A Nanobody on Acylphosphatase, Round by Round

Target, acylphosphatase: MLLIINRLTYQQKTSTMKRLHIYVSGIVQGVFFRQSTLTKAKEFGIYGWVKNLRDGGVEIVCEGDEESLKKMAIWCKKGPDGAFVSGIDVQWEDFKNEFKKFQINY
Starting binder, a nanobody: EVKLVESGGGLVQPGGSLRLSCAASGSIGRIYVAGWYRQTPGKQRDLVADIFDDGDTKYGDSVKGRFTISRDNTKNTVYLQMNSLKPEDTAVYYCYGIASDFTTYWGQGTQVTVSS

Predicted starting complex, target first:
Amino acid sequence: MLLIINRLTYQQKTSTMKRLHIYVSGIVQGVFFRQSTLTKAKEFGIYGWVKNLRDGGVEIVCEGDEESLKKMAIWCKKGPDGAFVSGIDVQWEDFKNEFKKFQINY
Amino acid sequence: EVKLVESGGGLVQPGGSLRLSCAASGSIGRIYVAGWYRQTPGKQRDLVADIFDDGDTKYGDSVKGRFTISRDNTKNTVYLQMNSLKPEDTAVYYCYGIASDFTTYWGQGTQVTVSS
């Protein structure tokens, strides 16, 4: 009973954690977007990955507290100095606790 | 309820100028990004310009050097000064803004037509 209560309390606490799936389009490859995203993820304390897409875009999946994820999405609209982000698609998802670090995927 | 209202569109000759305005009606929270997209029939929207809450700006290559985005915080209004207009600039111009809760607001659009 106590372990079940602790698991339910832990699940409720982690259920305030969120998951964000971000697609970035524009002039976003070859401008250090992935490395800059890694730096921002460390700054915001969120975990996940970033990768380049074959269509020229960038894909990010990240998990963390809702406010930190909002900061990441807002930053992705700006991008690093060399980027020109023409569009961003942001999808909120249920937290899966899938990640233990933030990494660049190739 | 928050609405974005564009104004300043119209018909202008090539080489002319127009200034678009985008004003928020109602109580709008902090806006992190505001800007303009444009769309011609049958095409996807193109980003024209962005202004960020730190004052940084970004411009599409086709308008860089001709268009200037600015913000007047006392009027809660974003402006797009369009100089040296070309027929290729003919489009519906939509303002947009991203608020603190990541809600994105769009205007209804204003037509800009560059024709002799």
């Amino acid at each position: 009973m106590l372990l079940i209560i602790n698991r339910l309390t832990y699940q409720q606490k982690t259920s305030t954690m969120k998951r964000l799936h971000i697609y970035v389009s524009g002039i976003v490859q070859g401008v250090f977007f992935r490395q800059s995203t890694l730096t921002k993820a460390k700054e915001f304390g969120i975990y996940g990955w970033v990768k380049n897409l074959r269509d020229g875009g960038v894909e990010i999946v990240c998990e963390g507290d809702e406010e930190s994820l909002k900061k990441m999405a807002i930053w992705c609209k700006k991008g690093p100095d060399g980027a020109f982000v023409s569009g961003i698609d942001v999808q909120w998802e249920d937290f899966k606790n899938e990640f233990k670090k933030f990494q660049i995927n190739y | 309820e928050v609405k974005l209202v564009e104004s300043g569109g119209g018909l202008v000759q090539p080489g002319g100028s127009l200034r678009l305005s985008c004003a928020a009606s109602g109580s709008i929270g902090r806006i992190y990004v505001a800007g303009w997209y444009r769309q011609t029939p049958g095409k996807q929207r193109d980003l024209v310009a962005d202004i960020f809450d730190d004052g940084d700006t970004k411009y599409g290559d086709s308008v860089k050097g001709r268009f200037t985005i600015s913000r007047d915080n006392t009027k809660n209004t974003v402006y797009l000064q369009m100089n040296s207009l070309k027929p290729e600039d003919t489009a519906v111009y939509y303002c947009y803004g991203i608020a603190s809760d990541f809600t994105t607001y769009w205007g209804q659009g204003t037509q800009v037509t560059v024709s002799s």

Acylphosphatase is a small enzyme that cleaves acyl phosphates. Every structure and every binding outcome discussed here is computed; nothing has been measured at the bench. Binder residues are numbered sequentially along the chain shown, not by an antibody scheme.

Where does the starting nanobody sit? On a helix carrying the target's Ala73, Ile74, Lys77 and Lys78, and on the neighbouring strands and loops, including Phe84, Ser86 and Val90. The binder's CDR1 brings Tyr32 to Ile74 and Val33 to Lys77. Its CDR2 brings Phe52 against Lys77 and Lys78, with Asp50 in a salt bridge to Lys77, and Asp54 and Asp56 in salt bridges to Lys78. Lys58 hydrogen-bonds to backbone at Lys78, Pro80 and Ala83. In CDR3, Tyr96 hydrogen-bonds to Lys77 and Phe102 lies on Ala73, Ile74 and Val90. From the framework, Tyr37 and Leu47 reach Ser86, and Leu47 also touches Phe84. This design is our first reference; a replacement is carried forward only if its variant is predicted to do better.

1. Might the D50E, F52Y, D54N variant, with all three changes in CDR2, be expected to bind the target more poorly? Yes, much poorer binding is predicted, and the reference stays. Asp50 and Asp54 had paired with the target's Lys77 and Lys78, while Phe52 covered both. With Glu50, Tyr52 and Asn54, the model finds no placement it trusts. Asn54 has no charge to offer Lys78, which may contribute, but the three changes cannot be separated.

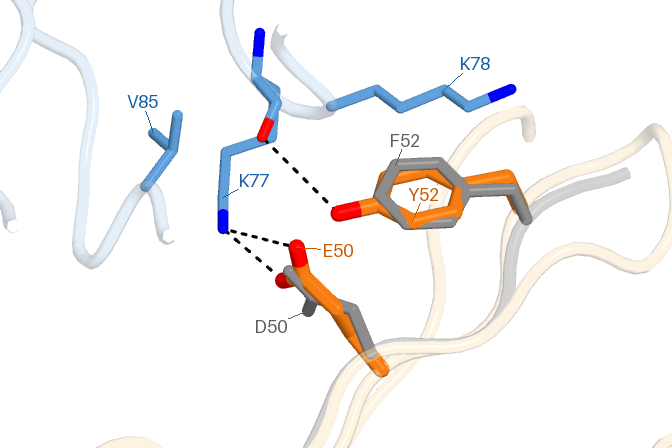
In this close-up of F52Y and D50E, the old side chains are gray, the new ones orange, and the target's Lys77, Lys78 and Val85 blue. Only one of the repeated predictions is pictured each time, with dashes for its possible hydrogen bonds; the text goes by what most predictions agree on, which may be fewer bonds.

2. Identify the impact of F52N, alone, on the binding strength of this binder. Predicted binding strength falls sharply, so the reference is unchanged. Phe52 had rested on the target's Lys77 and Lys78; for Asn52 no reliable pose emerges. A plausible reason is that a small polar side chain cannot replace the broad nonpolar surface that phenylalanine lays along the lysines' carbon chains.

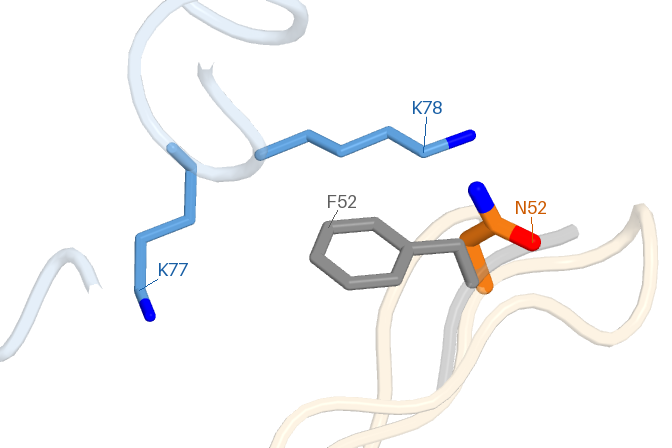
F52N is laid onto the earlier design's pose, near the target's Lys77 and Lys78.

3. Would the Y32F, F52E, D56S variant bind the target less well than the reference? Yes, far less well by prediction, and none of it is kept. Tyr32 had touched Ile74, Phe52 had covered Lys77 and Lys78, and Asp56 had both touched Lys78 and bridged to it. The variant's own contacts cannot be read with confidence. Ser56 gives up a negative charge facing Lys78, a likely cost, though which change matters most stays open.

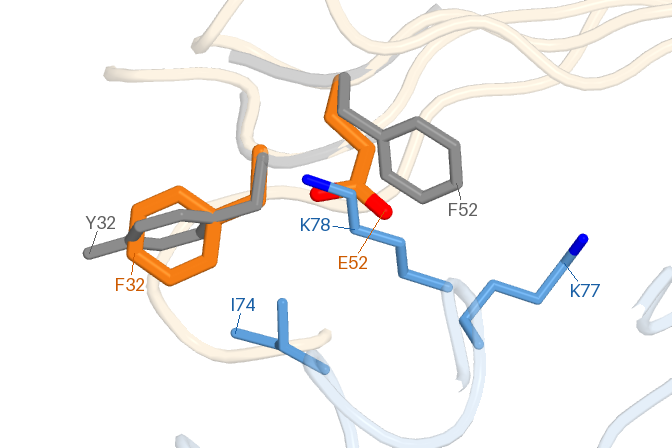
F52E and Y32F are laid onto the earlier design's pose, with the target's Ile74, Lys77 and Lys78.

4. I wonder if you could help me understand the effect of V33A, S100D, F102L on how well the binder recognises the target. Predicted recognition improves, and this variant becomes the reference. In CDR3, Ser100 had scarcely met Lys70; Asp100 forms a salt bridge with it, plus a hydrogen bond from its own backbone. Leu102 keeps Phe102's contacts with Ala73, Ile74 and Val90 and adds Leu20, Lys70 and Trp92. Ala33, in CDR1, loses the steady contact Val33 had with Lys77. Elsewhere, Tyr37 gains a hydrogen bond to Lys77, while Lys58 gives up its bonds at Pro80 and Ala83. The new charge pairing probably helps, but the gain belongs to the trio.

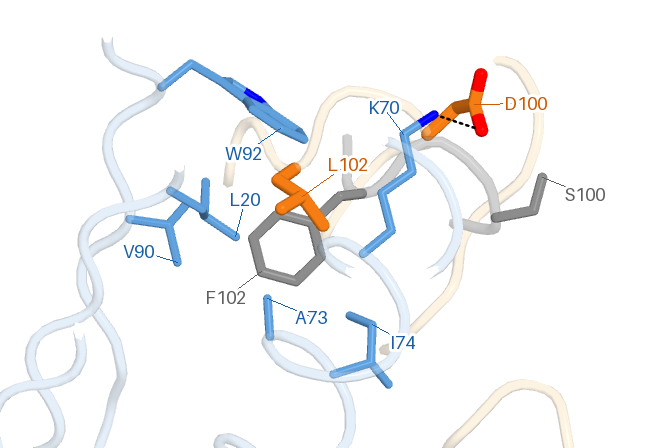
F102L and S100D are shown with the target's Leu20, Lys70, Ala73, Ile74, Val90 and Trp92.

5. Is the F52S, Y96P, L102Y variant worse at binding than the reference? Yes, much worse by prediction, so the round 4 design stands. Phe52 had covered Lys77 and Lys78, Tyr96 had hydrogen-bonded to Lys77 and lain against it, and Leu102 had filled the nonpolar patch. All three contacts become unreadable, with no dependable pose. Pro96 has neither an aromatic ring nor a hydroxyl to give Lys77, one possible cause among three.

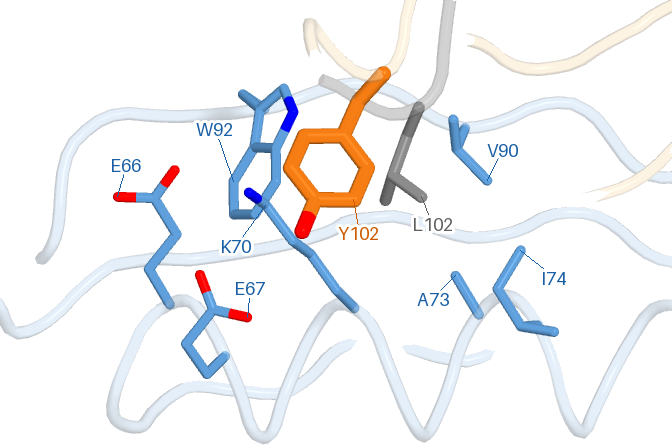
L102Y is laid onto the earlier design's pose, among the target's Glu66, Glu67, Lys70, Ala73, Ile74, Val90 and Trp92.

6. Rank D50K, Y59F, L102I against the reference: which binds the target more strongly? The reference, by a wide predicted margin, so it remains. Asp50 had formed a salt bridge with the target's Lys77, Tyr59 had only grazed Phe84, and Leu102 had sat on the nonpolar patch. The variant's pose is too uncertain to show what replaced them. Lys50 would bring positive charge towards a lysine, a likely source of repulsion, but the round does not isolate it.

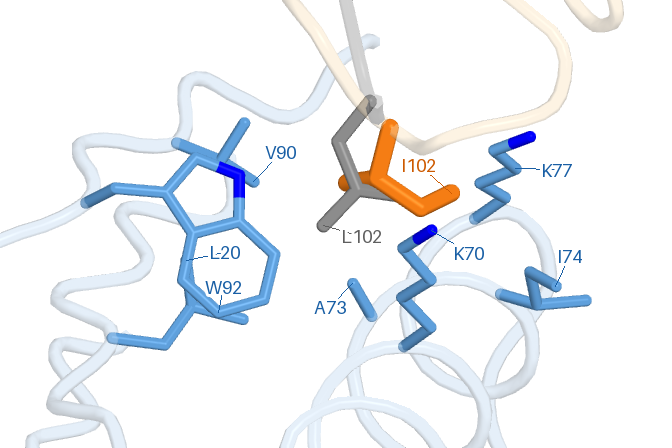
L102I is shown with the target's Leu20, Lys70, Ala73, Ile74, Lys77, Val90 and Trp92.

7. Might the D50Q, Y59M, D100Y variant be expected to bind more poorly? Yes, the model expects much poorer binding, and the reference holds. Asp50 and Asp100 had formed salt bridges with the target's Lys77 and Lys70; Tyr59 had made only slight contact with Phe84. No trustworthy arrangement appears for the replacements. Two negative charges facing two lysines are gone, which probably hurts, though their separate shares are unknown.

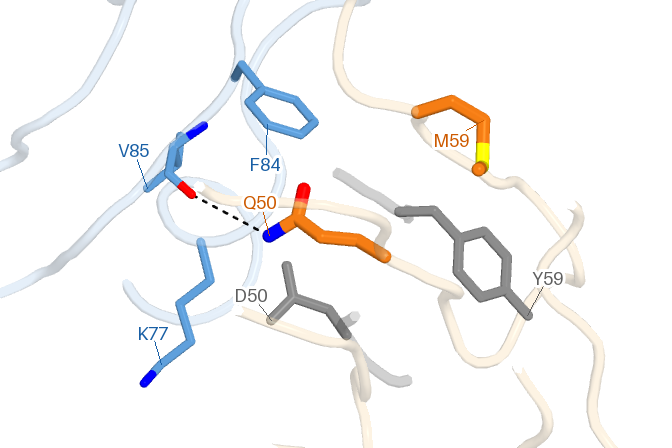
D50Q and Y59M are shown with the target's Lys77, Phe84 and Val85.

8. Identify the impact of F52W on the binding strength of this binder. It drops steeply in the prediction, and Phe52 is retained. Tryptophan is also aromatic and nonpolar, so why should it fail where phenylalanine covers Lys77 and Lys78? The model offers no confident pose to consult. Perhaps the larger ring system simply does not fit; at least, aromaticity alone is not enough here.

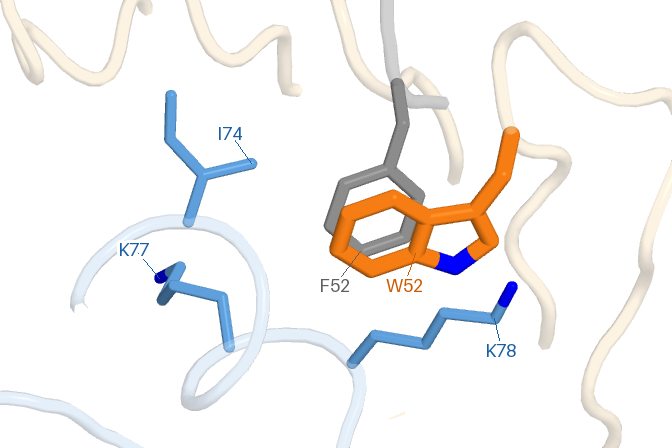
F52W is shown near the target's Ile74, Lys77 and Lys78.

9. Would the F52Q, D56Q, Y96W variant bind less well than the reference? Yes, far less well is the prediction, and nothing is adopted. Phe52 had covered Lys77 and Lys78, Asp56 had bridged to Lys78, and Tyr96 had met Lys77 through both packing and a hydrogen bond. What Gln52, Gln56 and Trp96 do cannot be told from so uncertain a model. Gln56 is neutral, so losing the attraction to Lys78 is a reasonable suspect, but only one of several.

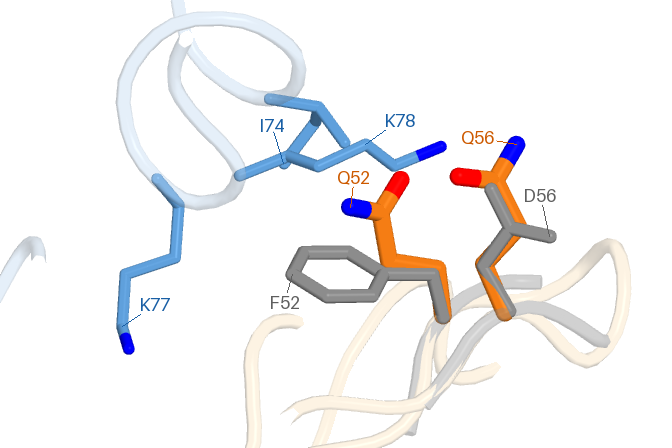
F52Q and D56Q are laid onto the earlier design's pose, beside the target's Ile74, Lys77 and Lys78.

10. I wonder if you could help me understand the effect of Y32F, D50P, L102V on how well the binder recognises the target. Predicted recognition suffers badly, and the reference is kept. Tyr32 had touched Ile74, Asp50 had paired with Lys77, and Leu102 had reached across the nonpolar patch from Leu20 to Trp92. None of the new side chains can be placed securely. Pro50 carries no charge for Lys77, a probable loss, yet the other two changes may share the blame.

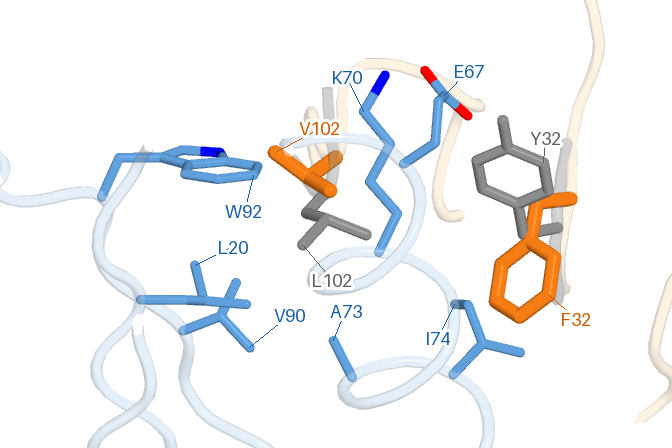
L102V and Y32F are laid onto the earlier design's pose, with the target's Leu20, Glu67, Lys70, Ala73, Ile74, Val90 and Trp92.

11. Is the L102R variant worse at binding than the reference? Yes, much worse by prediction, and this time one replacement bears the whole result. Leu102 had nestled among the target's Leu20, Ala73, Ile74, Val90 and Trp92, also touching Lys70. Arg102 yields no confident pose. The likely reason is that a positive charge is poorly suited to a nonpolar patch with a lysine at its side. Leucine stays.

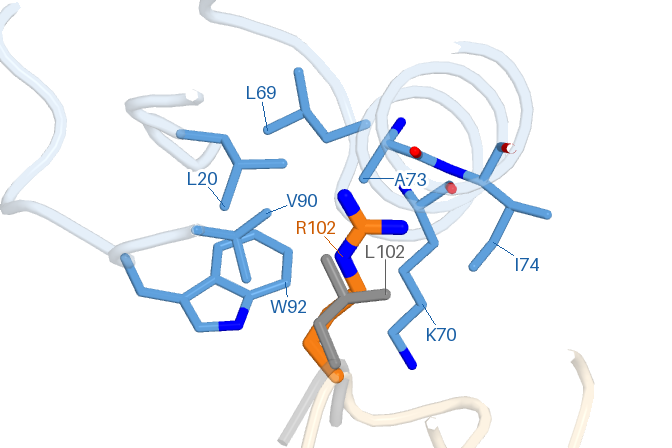
L102R is laid onto the earlier design's pose, with the target's Leu20, Leu69, Lys70, Ala73, Ile74, Val90 and Trp92.

12. Rank F52G against the reference: which binds the target more strongly? The reference is predicted to be far stronger, and it remains. Phe52 had covered Lys77 and Lys78. Glycine has no side chain with which to do so, and the model loses its confident pose. The missing surface is the natural inference.

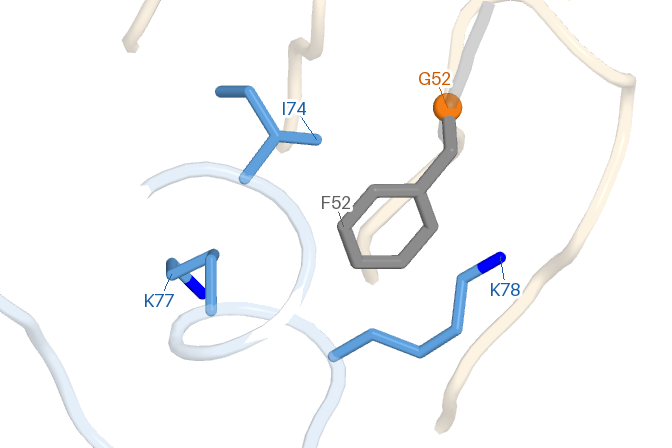
F52G is laid onto the earlier design's pose, with the target's Ile74, Lys77 and Lys78.

13. Might the Y32L variant be expected to bind the target more poorly? No; it is predicted to bind better, and it becomes the reference. Tyr32, in CDR1, had lain against Ile74, and Leu32 does the same, while Leu102 gives up its own contact with Ile74. The list of contacts therefore does not explain the gain. Perhaps a purely aliphatic side chain suits isoleucine better than one bearing a hydroxyl.

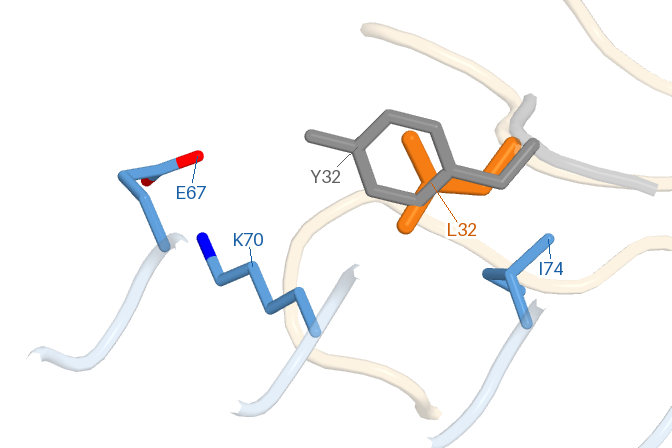
Y32L is shown with the target's Glu67, Lys70 and Ile74.

14. Identify the impact of L32N, D54N, Y96L on binding strength. It is predicted to fall greatly, and the reference stays. Here the contacts can be read. Asn32 still touches Ile74, but Asn54 has no steady partner where Asp54 had bridged to Lys78, and Leu96 scarcely meets Lys77, which Tyr96 had covered. Asp101 also loses its backbone hydrogen bond to Trp92. Lys58 regains its bonds at Pro80 and Ala83, without rescuing the design. The lost charge pair probably matters, though not provably alone.

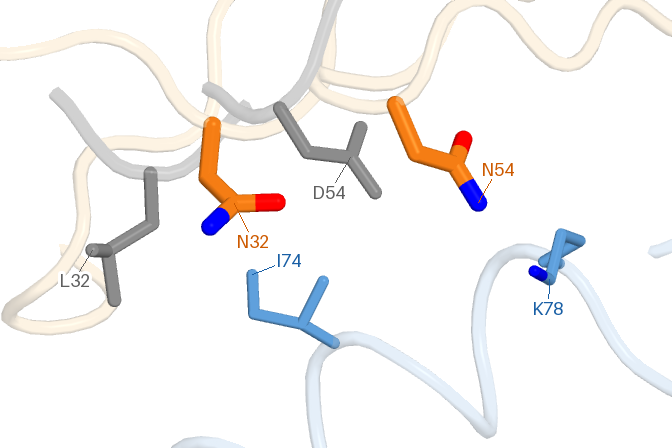
L32N and D54N are shown with the target's Ile74 and Lys78.

15. Would the Y96R variant bind the target less well than the reference? Yes, less well by prediction, so Tyr96 is retained. The tyrosine had rested on Lys77; Arg96 instead hydrogen-bonds to the backbone of Ile88. Meanwhile Lys58 loses its packing on Lys78, and Ile98 its contact with Ile74. Arginine and Lys77 are both positive, so repulsion may have turned the new side chain away.

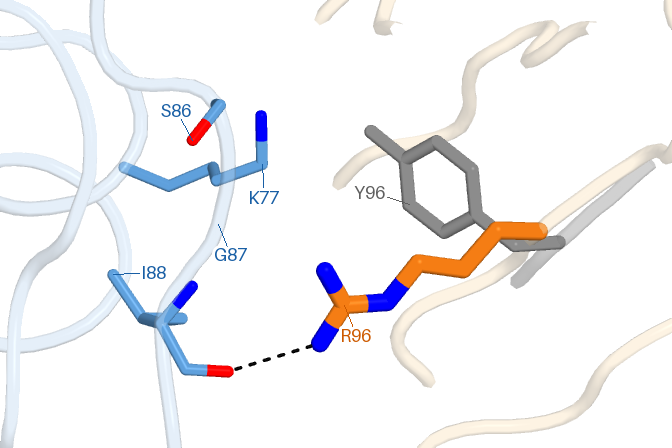
Y96R is shown with the target's Lys77, Ser86, Gly87 and Ile88.

16. I wonder if you could help me understand the effect of F52V, D100G, D101E on how well the binder recognises the target. Predicted recognition suffers severely, and the reference is unchanged. Val52 keeps Phe52's contact with Ile74 but loses Lys77 and Lys78. Gly100 keeps the backbone hydrogen bond to Lys70 but not the salt bridge, though it also removes a negative charge close to Glu67. Glu101 bridges to Lys70 itself and keeps the backbone bond to Trp92, yet sits near Glu66. Valine's smaller surface may be part of the cost; the round cannot apportion it.

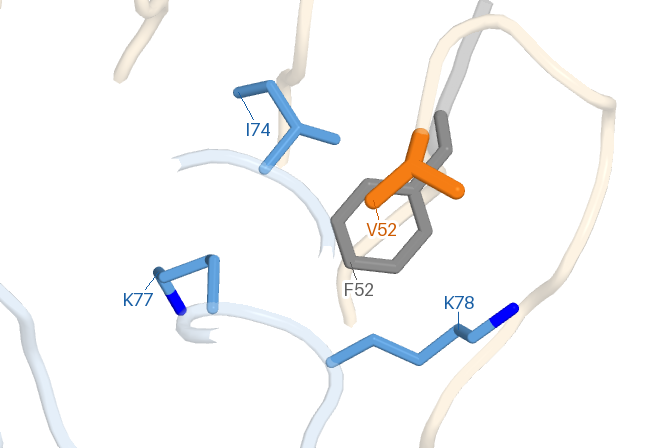
F52V is shown with the target's Ile74, Lys77 and Lys78.

17. Is the D50V variant worse at binding than the reference? Yes, much worse in the prediction, and Asp50 stays. It had held Lys77 in a salt bridge; with Val50 no dependable pose remains. Since this is the only change, the simplest inference is that a neutral side chain leaves the lysine's charge unanswered.

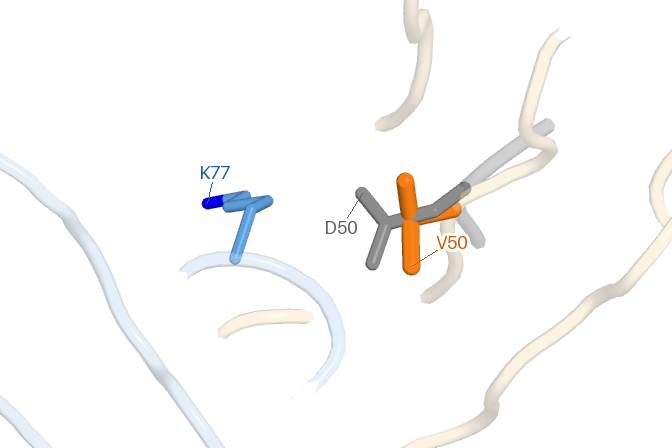
D50V is shown with the target's Lys77.

18. Rank A33F, D54W, D101F against the reference: which binds the target more strongly? The reference, by a large predicted margin, so it is kept. Ala33 had barely met Ile74, Asp54 had bridged to Lys78, and Asp101 had bonded through its backbone to Trp92. The variant gives no clear picture of its contacts. Two negative charges have become bulky aromatics, which may be unwelcome beside the lysines, but no single change can be blamed.

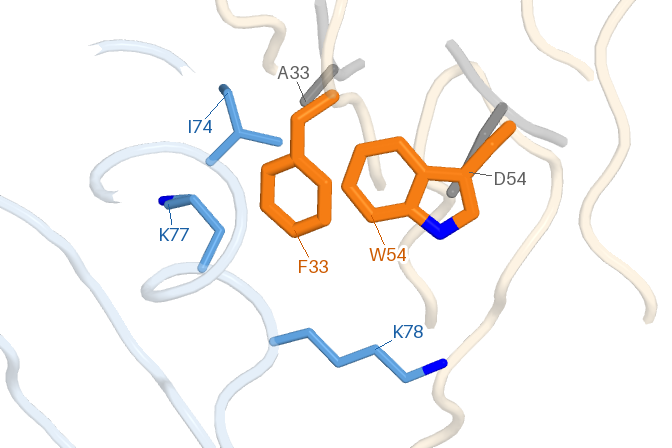
D54W and A33F are shown with the target's Ile74, Lys77 and Lys78.

The best design overall is therefore the reference set in round 13, carrying V33A, S100D, F102L and Y32L. It is predicted to bind far better than the starting nanobody, with a confidently modelled interface.

Final binder: EVKLVESGGGLVQPGGSLRLSCAASGSIGRILAAGWYRQTPGKQRDLVADIFDDGDTKYGDSVKGRFTISRDNTKNTVYLQMNSLKPEDTAVYYCYGIADDLTTYWGQGTQVTVSS

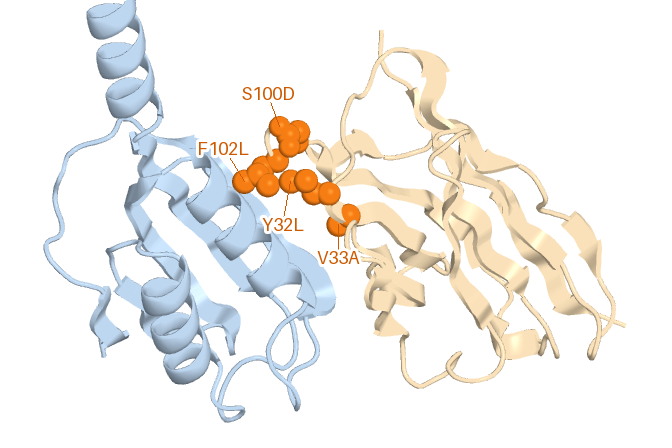
The whole final complex has the target in pale blue and the binder in pale orange, with the side chains that differ from the start as orange spheres.

What, then, does this target want from a binder? The predictions favor answering two features: the lysines at 70, 77 and 78, and the nonpolar patch formed by Leu20, Ala73, Ile74, Val90 and Trp92.

For the lysines, they favor aspartates. Binder position 50 has the clearest case, since valine alone is heavily penalised. Aspartates at 54 and 56 pair with Lys78, and at 100 with Lys70, but these positions were changed only in company, so their individual worth is less certain. Position 52 wants phenylalanine: asparagine, tryptophan and glycine each fail badly alone, which argues for nonpolar surface of the right size. Position 96 favors tyrosine over arginine.

For the patch, leucine suits position 102. Arginine there is strongly disfavored alone, whereas tyrosine, isoleucine and valine failed only alongside other changes, and leucine itself arrived with two partners. At position 32, leucine is preferred to tyrosine on its own evidence. Tyr37, Leu47 and Lys58 also make contacts, but they were never varied, so their importance is untested.

What should be avoided? Above all, positive charge at 96 or 102, loss of the negative charge at 50, and any shrinking or enlarging of Phe52. A new hydrogen bond or salt bridge is no guarantee either: rounds 14, 15 and 16 each gained one and were still predicted to bind less well.